# Side-chain changes in a minibinder against a TetR-type protein

The surface that this binder covers is made of helices and neighbouring loops, where acidic side chains lie among leucines and other nonpolar residues. It belongs to an HTH tetR-type domain-containing protein from Actinomycetes. The binder, a 73-residue minibinder, meets it with helices 1 and 2.

Target sequence: MGEVADLVGVSRPTLYKEFADKKGLGDALLVQEAERFLAGIDRILEENAGDVGGGITAAVRYTIAEAETSPLLRAVLTANHGVEPEATGTGILPLLPTSASLLQLASEALVTWFLEHFPALDATDVADVVDAMVRLTVSGLVLPAADASSTADRISRVAIRYLHLDAL

Starting binder: MSEHERELLLEYVRLQERVVKVFIRTVKAGNLDNARRIRRIARQKLNRYLEIAREYGNDEIVEEAEYLLSQLN

The two are predicted to dock like this:
């Protein structure tokens, strides 16, 4: 599948320059990055449907790696864009292409994936552990540890043990 | 509502469509305690998305969210 950036037909340095100068184009670039990021998460979860620990580890590792190579994505994932310039009402903040909106959508995709593949899991426990995983991943972007792989492994171990999925 | 905001809200609602299907399966499997938990989660999220869709006057998303809520009863 082609990347969303290719559909726009401009280079990344050109997009960053226009983002700094124009709010409307900046919003489109944020949504484009968010869609690309979420498509990557969806692909990882599909590829790991039989390996929940591998899926979690790969998703966290992917998130950290993408944030390291995309300053726009890192800013979206770690910043609260909820202070919109000349903002409309606060009732739409969770739906703007902001860090909160992107992380909430990723969280809900993870919860849905867990419930679809492990329907015996307590749905409240799933929601709680996904919330914790997302917060720990963001913490790892803001306060990076020595390396992304060990951060992803730690988050995966916590989630697996909390959900009692570490048998065998 | 911008086209991008509409697309995001629709993605949230479509995720809940998948959760509603899990709810139905969980009821059929007889796991009624977990079905109730799943229903609570989906209702909370769908009601929030419905409120936003109504605020922005998006009738298509309102109708989809209301349909999904009716499937949780």
């Amino acid at each position: 599948m082609g990347e969303v950036a290719d559909l726009v037909g401009v280079s990344r340095p050109t997009l960053y320059k226009e983002f700094a100068d124009k709010k409307g184009l900046g919003d489109a670039l944020l949504v484009q990055e968010a869609e690309r990021f979420l498509a990557g998460i969806d692909r990882i979860l599909e590829e790991n449907a039989g390996d929940v620990g591998g899926g979690i580890t790969a998703a966290v590792r992917y998130t950290i790696a993408e944030a390291e190579t995309s300053p726009l994505l890192r800013a979206v994932l770690t910043a609260n864009h909820g202070v919109e310039p000349e903002a409309t009402g606060t009732g739409i903040l969770p739906l703007l292409p902001t860090s909160a909106s992107l992380l909430q959508l990723a969280s809900e995709a993870l919860v849905t994936w867990f419930l679809e593949h492990f329907p015996a899991l307590d749905a409240t426990d799933v929601a709680d552990v996904v919330d914790a995983m997302v917060r720990l991943t963001v913490s790892g972007l803001v306060l990076p540890a020595a390396d992304a792989s060990s951060t992803a492994d730690r988050i995966s171990r916590v989630a697996i043990r909390y959900l009692h999925l570490d048998a065998l | 509502m911008s086209e991008h905001e509409r697309e995001l809200l629709l993605e949230y609602v479509r995720l809940q469509e998948r959760v509603v299907k899990v709810f139905i399966r969980t009821v059929k499997a007889g796991n009624l305690d977990n079905a109730r938990r799943i229903r609570r989660i989906a209702r909370q999220k769908l009601n929030r998305y419905l409120e936003i869709a109504r605020e922005y006057g998006n009738d298509e998303i309102v109708e989809e969210a209301e349909y999904l809520l009716s499937q949780l009863n």

Every structure and effect described here comes from a model's prediction of the interface, not from measurement. Each design makes one change to the running best, which at first is the starting binder.

## Y12N

Y12, on binder helix 1, rests against target L95, Q104, L105 and E108 and hydrogen-bonds to the backbone of S101. In this model, Y12N appears to leave the binder far worse at binding the target.

The variant cannot be placed reliably on the target. A short, polar amide probably cannot replace the ring's packing, on which the starting interface may depend.

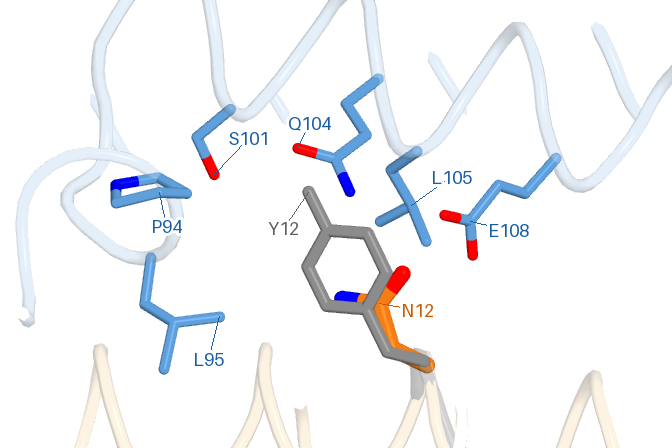
Y12N near target L95, S101, Q104, L105 and E108, with the old side chain gray, the new one orange and target residues blue. In every panel, a dashed line is a polar contact in that particular model; some don't hold up in repeat predictions, and the text doesn't count them.

## E11G

Binder E11, on helix 1, only grazes target L105. Judged against the running best, E11G confers diminished predicted binding.

The binding arrangement becomes uncertain. Glycine may loosen the helix here while offering the target nothing in return.

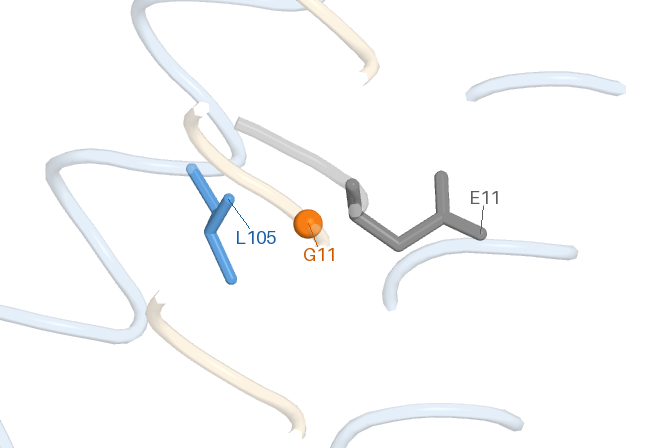
E11G beside target L105.

## Y56F

Y56, on binder helix 2, has no consistent contact with the target. Where Y56F removes its hydroxyl, the binder's computed affinity slips.

Phenylalanine makes no lasting contact either, so the contacts do not explain the loss.

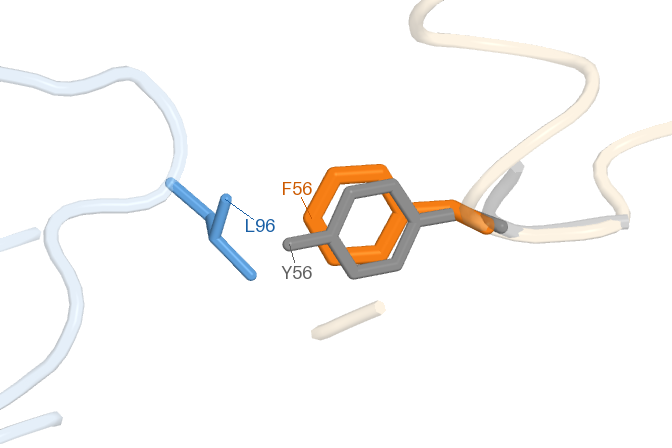
Y56F with target L96.

## K45Y

K45, on binder helix 2, lies against target E108 and forms a salt bridge with it. Under K45Y, modelled binding is far worse.

No dependable complex emerges. Tyrosine is bulky and neutral, so the likely cost is the loss of a flexible, positive partner for the target's carboxylate.

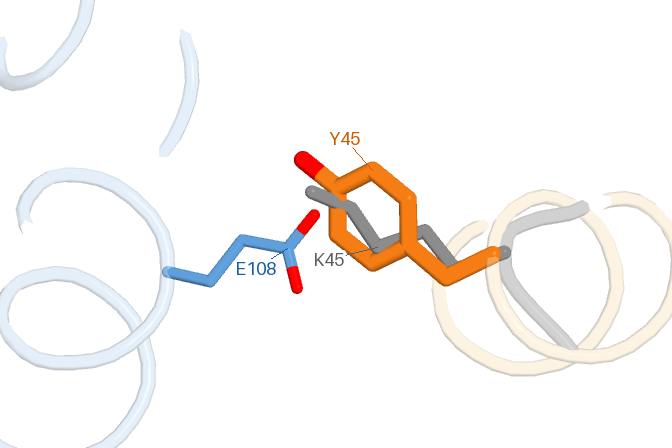
K45Y beside target E108.

## V22F

Binder V22, on helix 1, nestles against target L115 and E116. V22F yields a binder expected to grip the target much less firmly than the running best.

The model finds no convincing fit, perhaps because a space suited to valine cannot hold a phenyl ring.

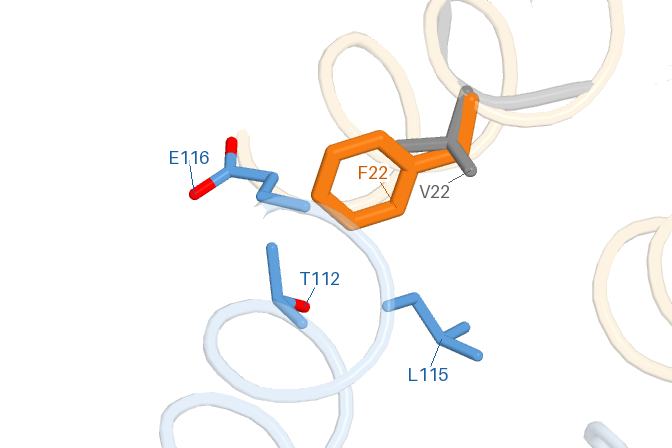
V22F among target T112, L115 and E116.

## Q16R

Q16, on binder helix 1, makes only glancing contact with target E108. Set against the running best, the Q16R design is predicted to underperform by a wide margin.

Its position on the target is unresolved. Although arginine complements glutamate in charge, it may crowd a site where binder K45 and Y49 already engage target E108.

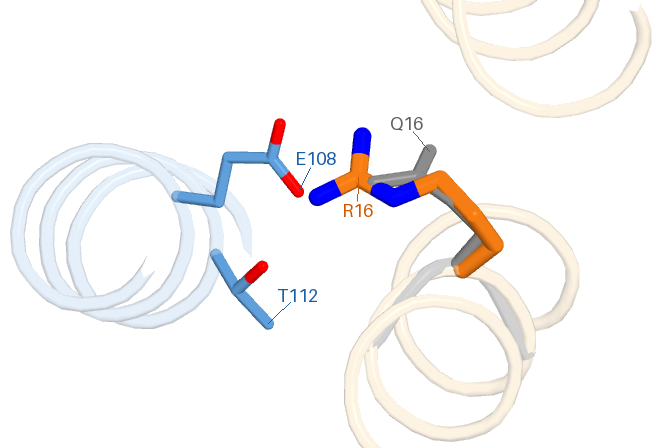
Q16R near target E108 and T112.

## I38L

Binder I38, on helix 2, brushes target A123. In the model, I38L appears to make this a much poorer binder.

There is no trustworthy placement, and the light original contact does not explain so large a loss. Since the two residues are isomers, side-chain shape may matter here.

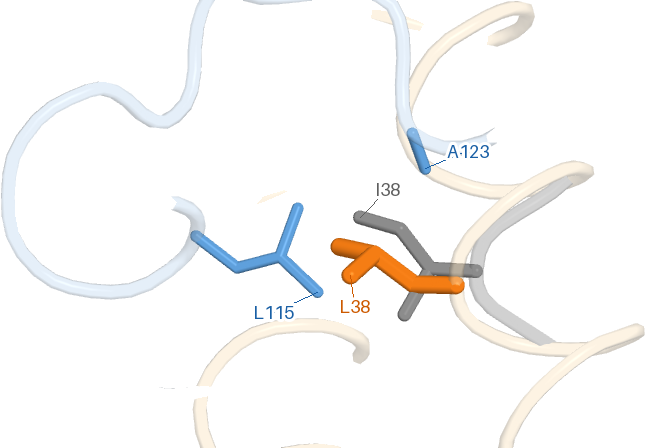
I38L near target L115 and A123.

## R25Y

R25, on binder helix 1, hydrogen-bonds to the backbone of target E116. Compared with the running best, R25Y confers greatly diminished binding in the prediction.

The variant does not settle into a clear binding mode. A rigid ring probably cannot reach the backbone as the long, flexible arginine does.

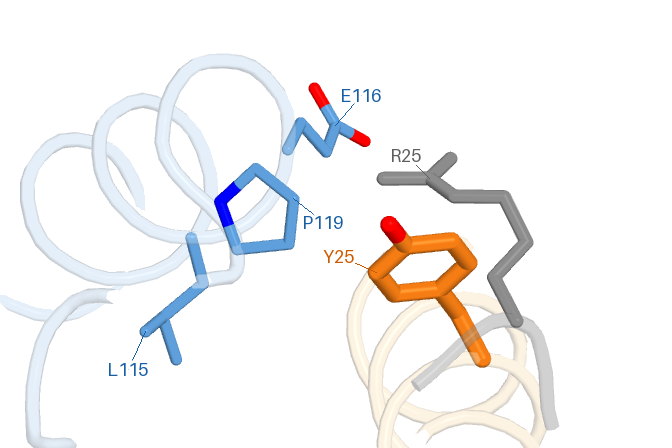
R25Y near target L115, E116 and P119.

## Y49K

Binder Y49, on helix 2, hydrogen-bonds to target E108. With Y49K, predicted affinity drops steeply.

The complex is too uncertain to show new contacts. Positive charge seems a poor substitute for a hydroxyl held in place by a ring, and the lysine may also repel binder K45.

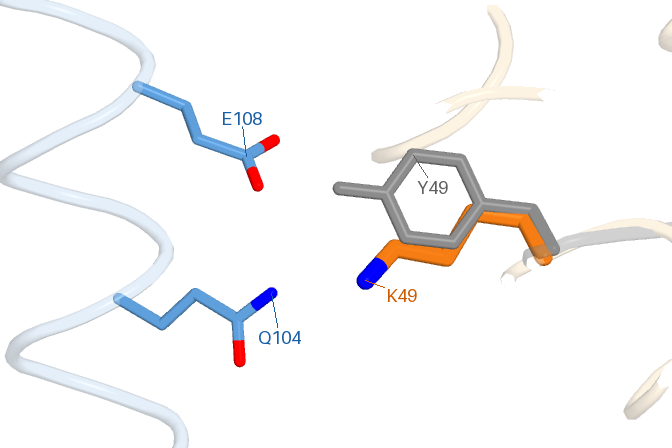
Y49K near target Q104 and E108.

## L15I

L15, on binder helix 1, sits against target E108 and A109. Under L15I, computed binding is much worse.

The model cannot locate this binder with confidence. Isoleucine branches closer to the backbone than leucine, which may spoil the fit and suit the helix less well.

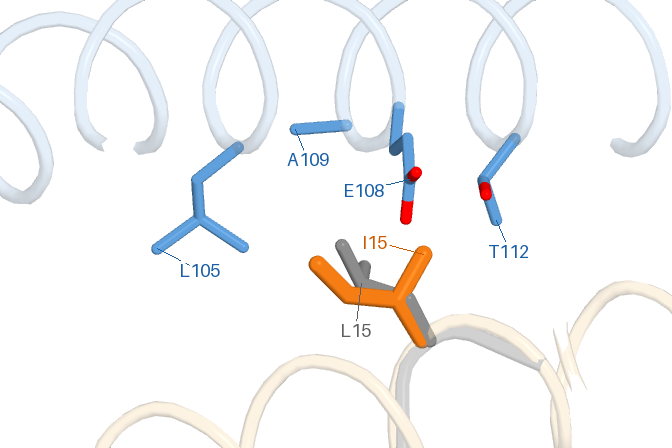
L15I among target L105, E108, A109 and T112.

## E7N

Binder E7, on helix 1, holds its negative charge close to that of target E35. E7N yields a binder predicted to grip the target more firmly than the running best.

N7 only skims E35, so the gain probably comes from relieving repulsion. E7N is carried forward in the new running best.

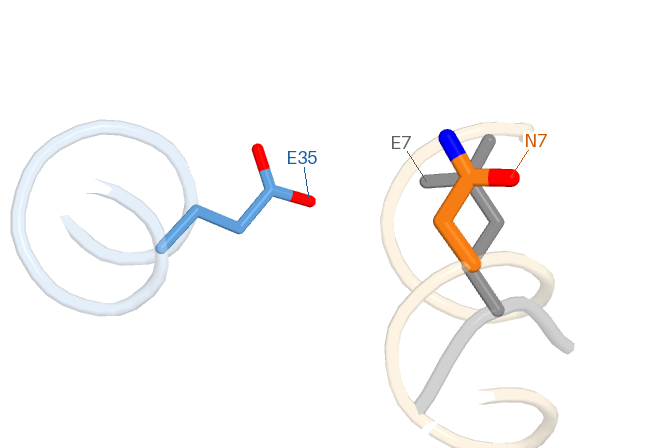
E7N beside target E35.

## Y56V

Y56V puts a small, branched side chain on binder helix 2, where the tyrosine has no persistent target partner. In predicted standing, this design falls far below the running best.

It has no reliable bound arrangement. With phenylalanine also unfavorable, both ring and hydroxyl seem to matter, though the contacts at this stage do not show why.

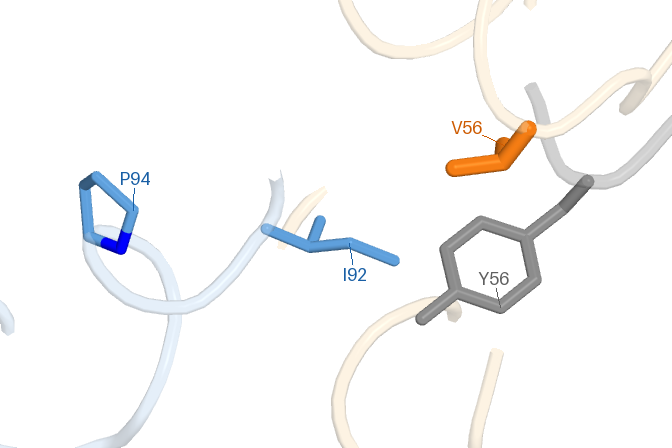
Y56V near target I92 and P94.

## R25Q

R25Q shortens and neutralizes the helix 1 side chain that bonds to the backbone of target E116. In this model, it appears to leave the binder worse at binding.

Q25 keeps no regular contact with the target, probably for lack of reach. Elsewhere, binder E55 gains a hydrogen bond to the backbone of target G91 and binder Y56 meets target I92, but these evidently do not compensate.

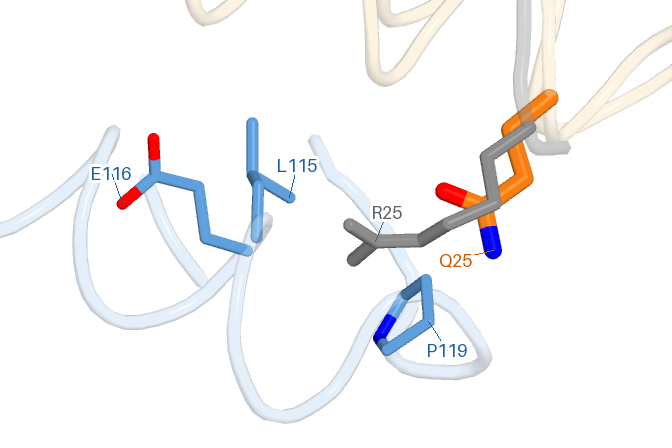
R25Q near target L115, E116 and P119.

## E11Y

E11Y places an aromatic ring on binder helix 1, where glutamate scarcely reaches target L105. Judged against the running best, it confers improved predicted binding.

Y11 lies against target D42 and hydrogen-bonds to it. Binder H4 gains a hydrogen bond to target E35, while binder Y12 gives up target S101 and Q104 and picks up L38. Tyrosine probably helps by supplying both bulk and a donor for the acidic D42, a combination that glutamate and glycine lack. The running best is now E7N+E11Y.

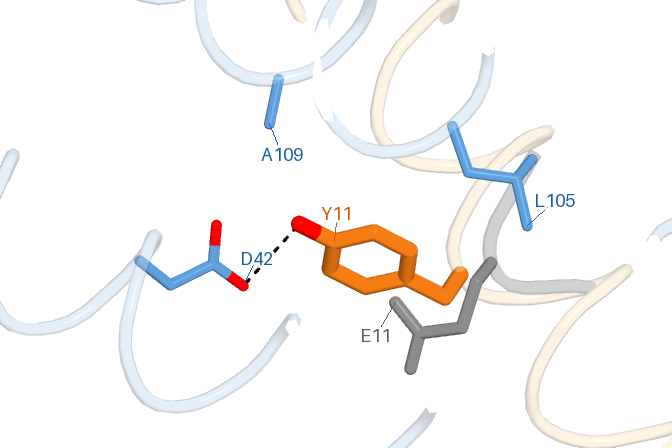
E11Y among target D42, L105 and A109.

## R25E

R25E reverses the charge of the helix 1 arginine that bonds to the backbone of target E116. Where this change is made, modelled affinity falls sharply.

E25 has no stable target contact. Binder Y11 gains packing with target L38 and L105, while binder Y12 loses its contacts with L38, E108 and the L105 backbone and bonds to the backbone of target L95. All three replacements for R25 remove a long, positive donor, and repulsion from target E116 may explain why glutamate fares worse than glutamine.

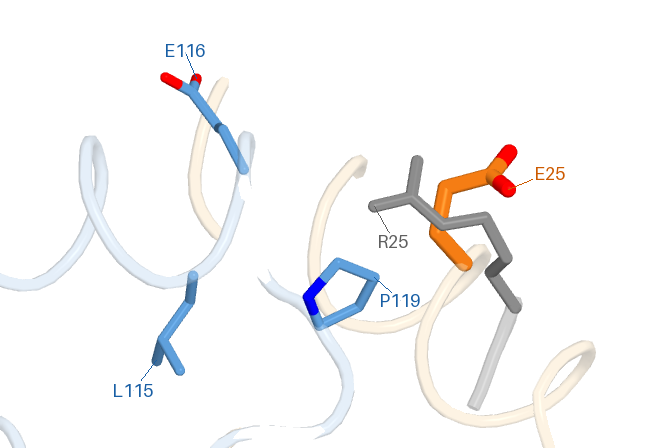
R25E near target L115, E116 and P119.

## R37Y

R37, on binder helix 2, leans on D122 in a target loop and forms a salt bridge with it. Under R37Y, binding is predicted to be worse.

Y37 rests on target A123 instead. Binder L8, Y11 and N34 gain packing, while binder Y12 loses contacts with target L38, L105 and E108. The added packing seems not to repay the lost charge pair and those losses at Y12.

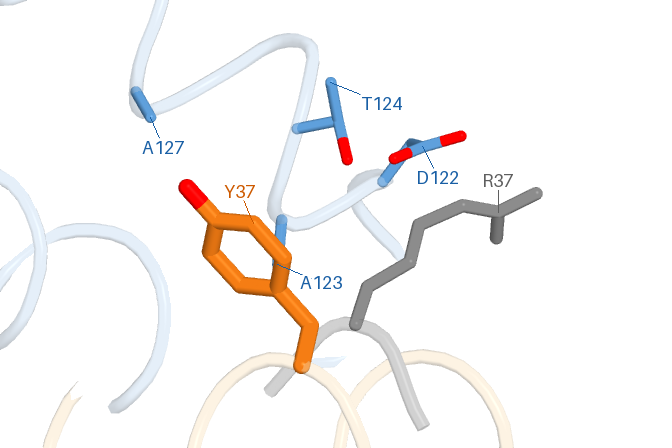
R37Y near target D122, A123, T124 and A127.

## H4W

Binder H4, early in helix 1, touches target V31 and E35 and hydrogen-bonds to the latter. H4W yields a binder expected to hold the target far less firmly than the running best.

W4 spreads over target D27, A28, V31 and L96, but the bond to E35 is gone. Binder L8 and Y11 gain packing, and binder Y12 again shifts from target L38, L105 and E108 toward L95. The larger ring may displace this end of the helix as well as costing a polar contact.

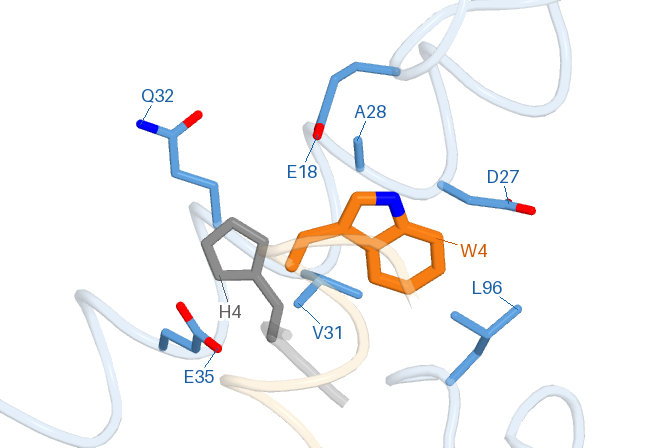
H4W among target D27, A28, V31, E35 and L96.

## Y12G

In the running best, binder Y12 on helix 1 presses against target L38, L105 and E108 and hydrogen-bonds to the L105 backbone. Y12G removes the side chain entirely. Set against the running best, this design is predicted to outperform it by a wide margin, and the change is kept.

G12 hardly meets L105 and E108, but binder L8 now contacts target V31 and A34, and binder Y11 contacts target L38. Removing the ring probably lets its neighbours seat more closely. Y12N also removes the ring, but in a binder lacking N7 and Y11. The opposite outcomes could reflect that background or glycine's smaller size, and these designs do not separate the two.

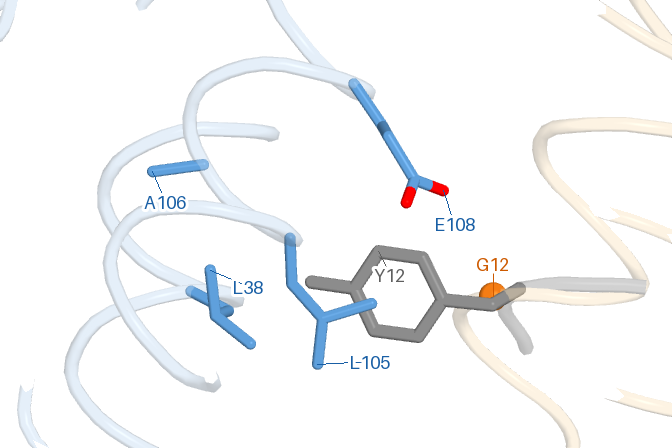
Y12G among target L38, L105, A106 and E108.

## E7N+E11Y+Y12G

The best design overall carries E7N+E11Y+Y12G. Its predicted binding is far better than that of the starting binder, and its interface is modelled with confidence.

Final binder: MSEHERNLLLYGVRLQERVVKVFIRTVKAGNLDNARRIRRIARQKLNRYLEIAREYGNDEIVEEAEYLLSQLN

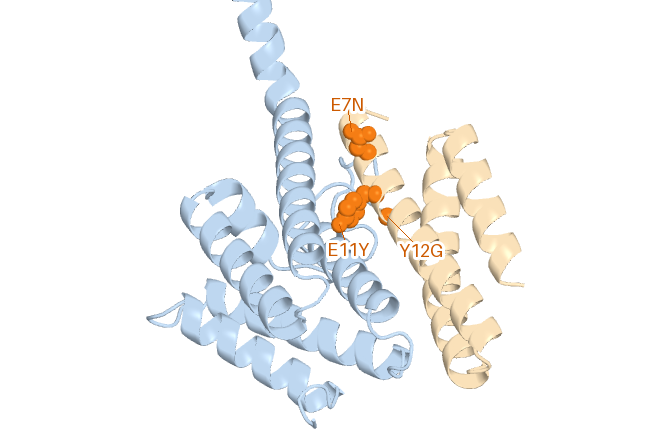
The whole final complex, with the target pale blue, the binder pale orange and the side chains that differ from the start as orange spheres.

## What this target wants from a binder

The predictions favor hydrogen-bond donors and well-placed positive charges facing the target's acidic residues. In the final design, binder H4 and N7 bond to target E35, and binder Y11 to target D42. Binder Q16, K45 and Y49 converge on target E108, while binder R18 and R37 form salt bridges with target E116 and D122, respectively. The target's backbone offers further anchors: at E116 for binder R25, at P119, L121 and A123 for binder N34, and at I92 and L93 for binder Y56.

Between these polar contacts, the predictions favor closely fitted nonpolar packing. Binder L8 covers target V31 and A34, binder L15 covers target A109 and T112, and the compact binder V22 meets target L115. With N7 and Y11 present, glycine is preferred to tyrosine at binder position 12.

The predictions argue against negative charge at binder positions 7 and 25, larger rings at 4 and 22, and tyrosine in place of the positive residues at 25, 37 and 45. They also disfavor extra positive charge at 16 or 49, despite the acidic partner. Even conservative swaps at 15, 38 and 56 carry a predicted cost, so the shape and reach of a side chain need as much attention as its chemical class.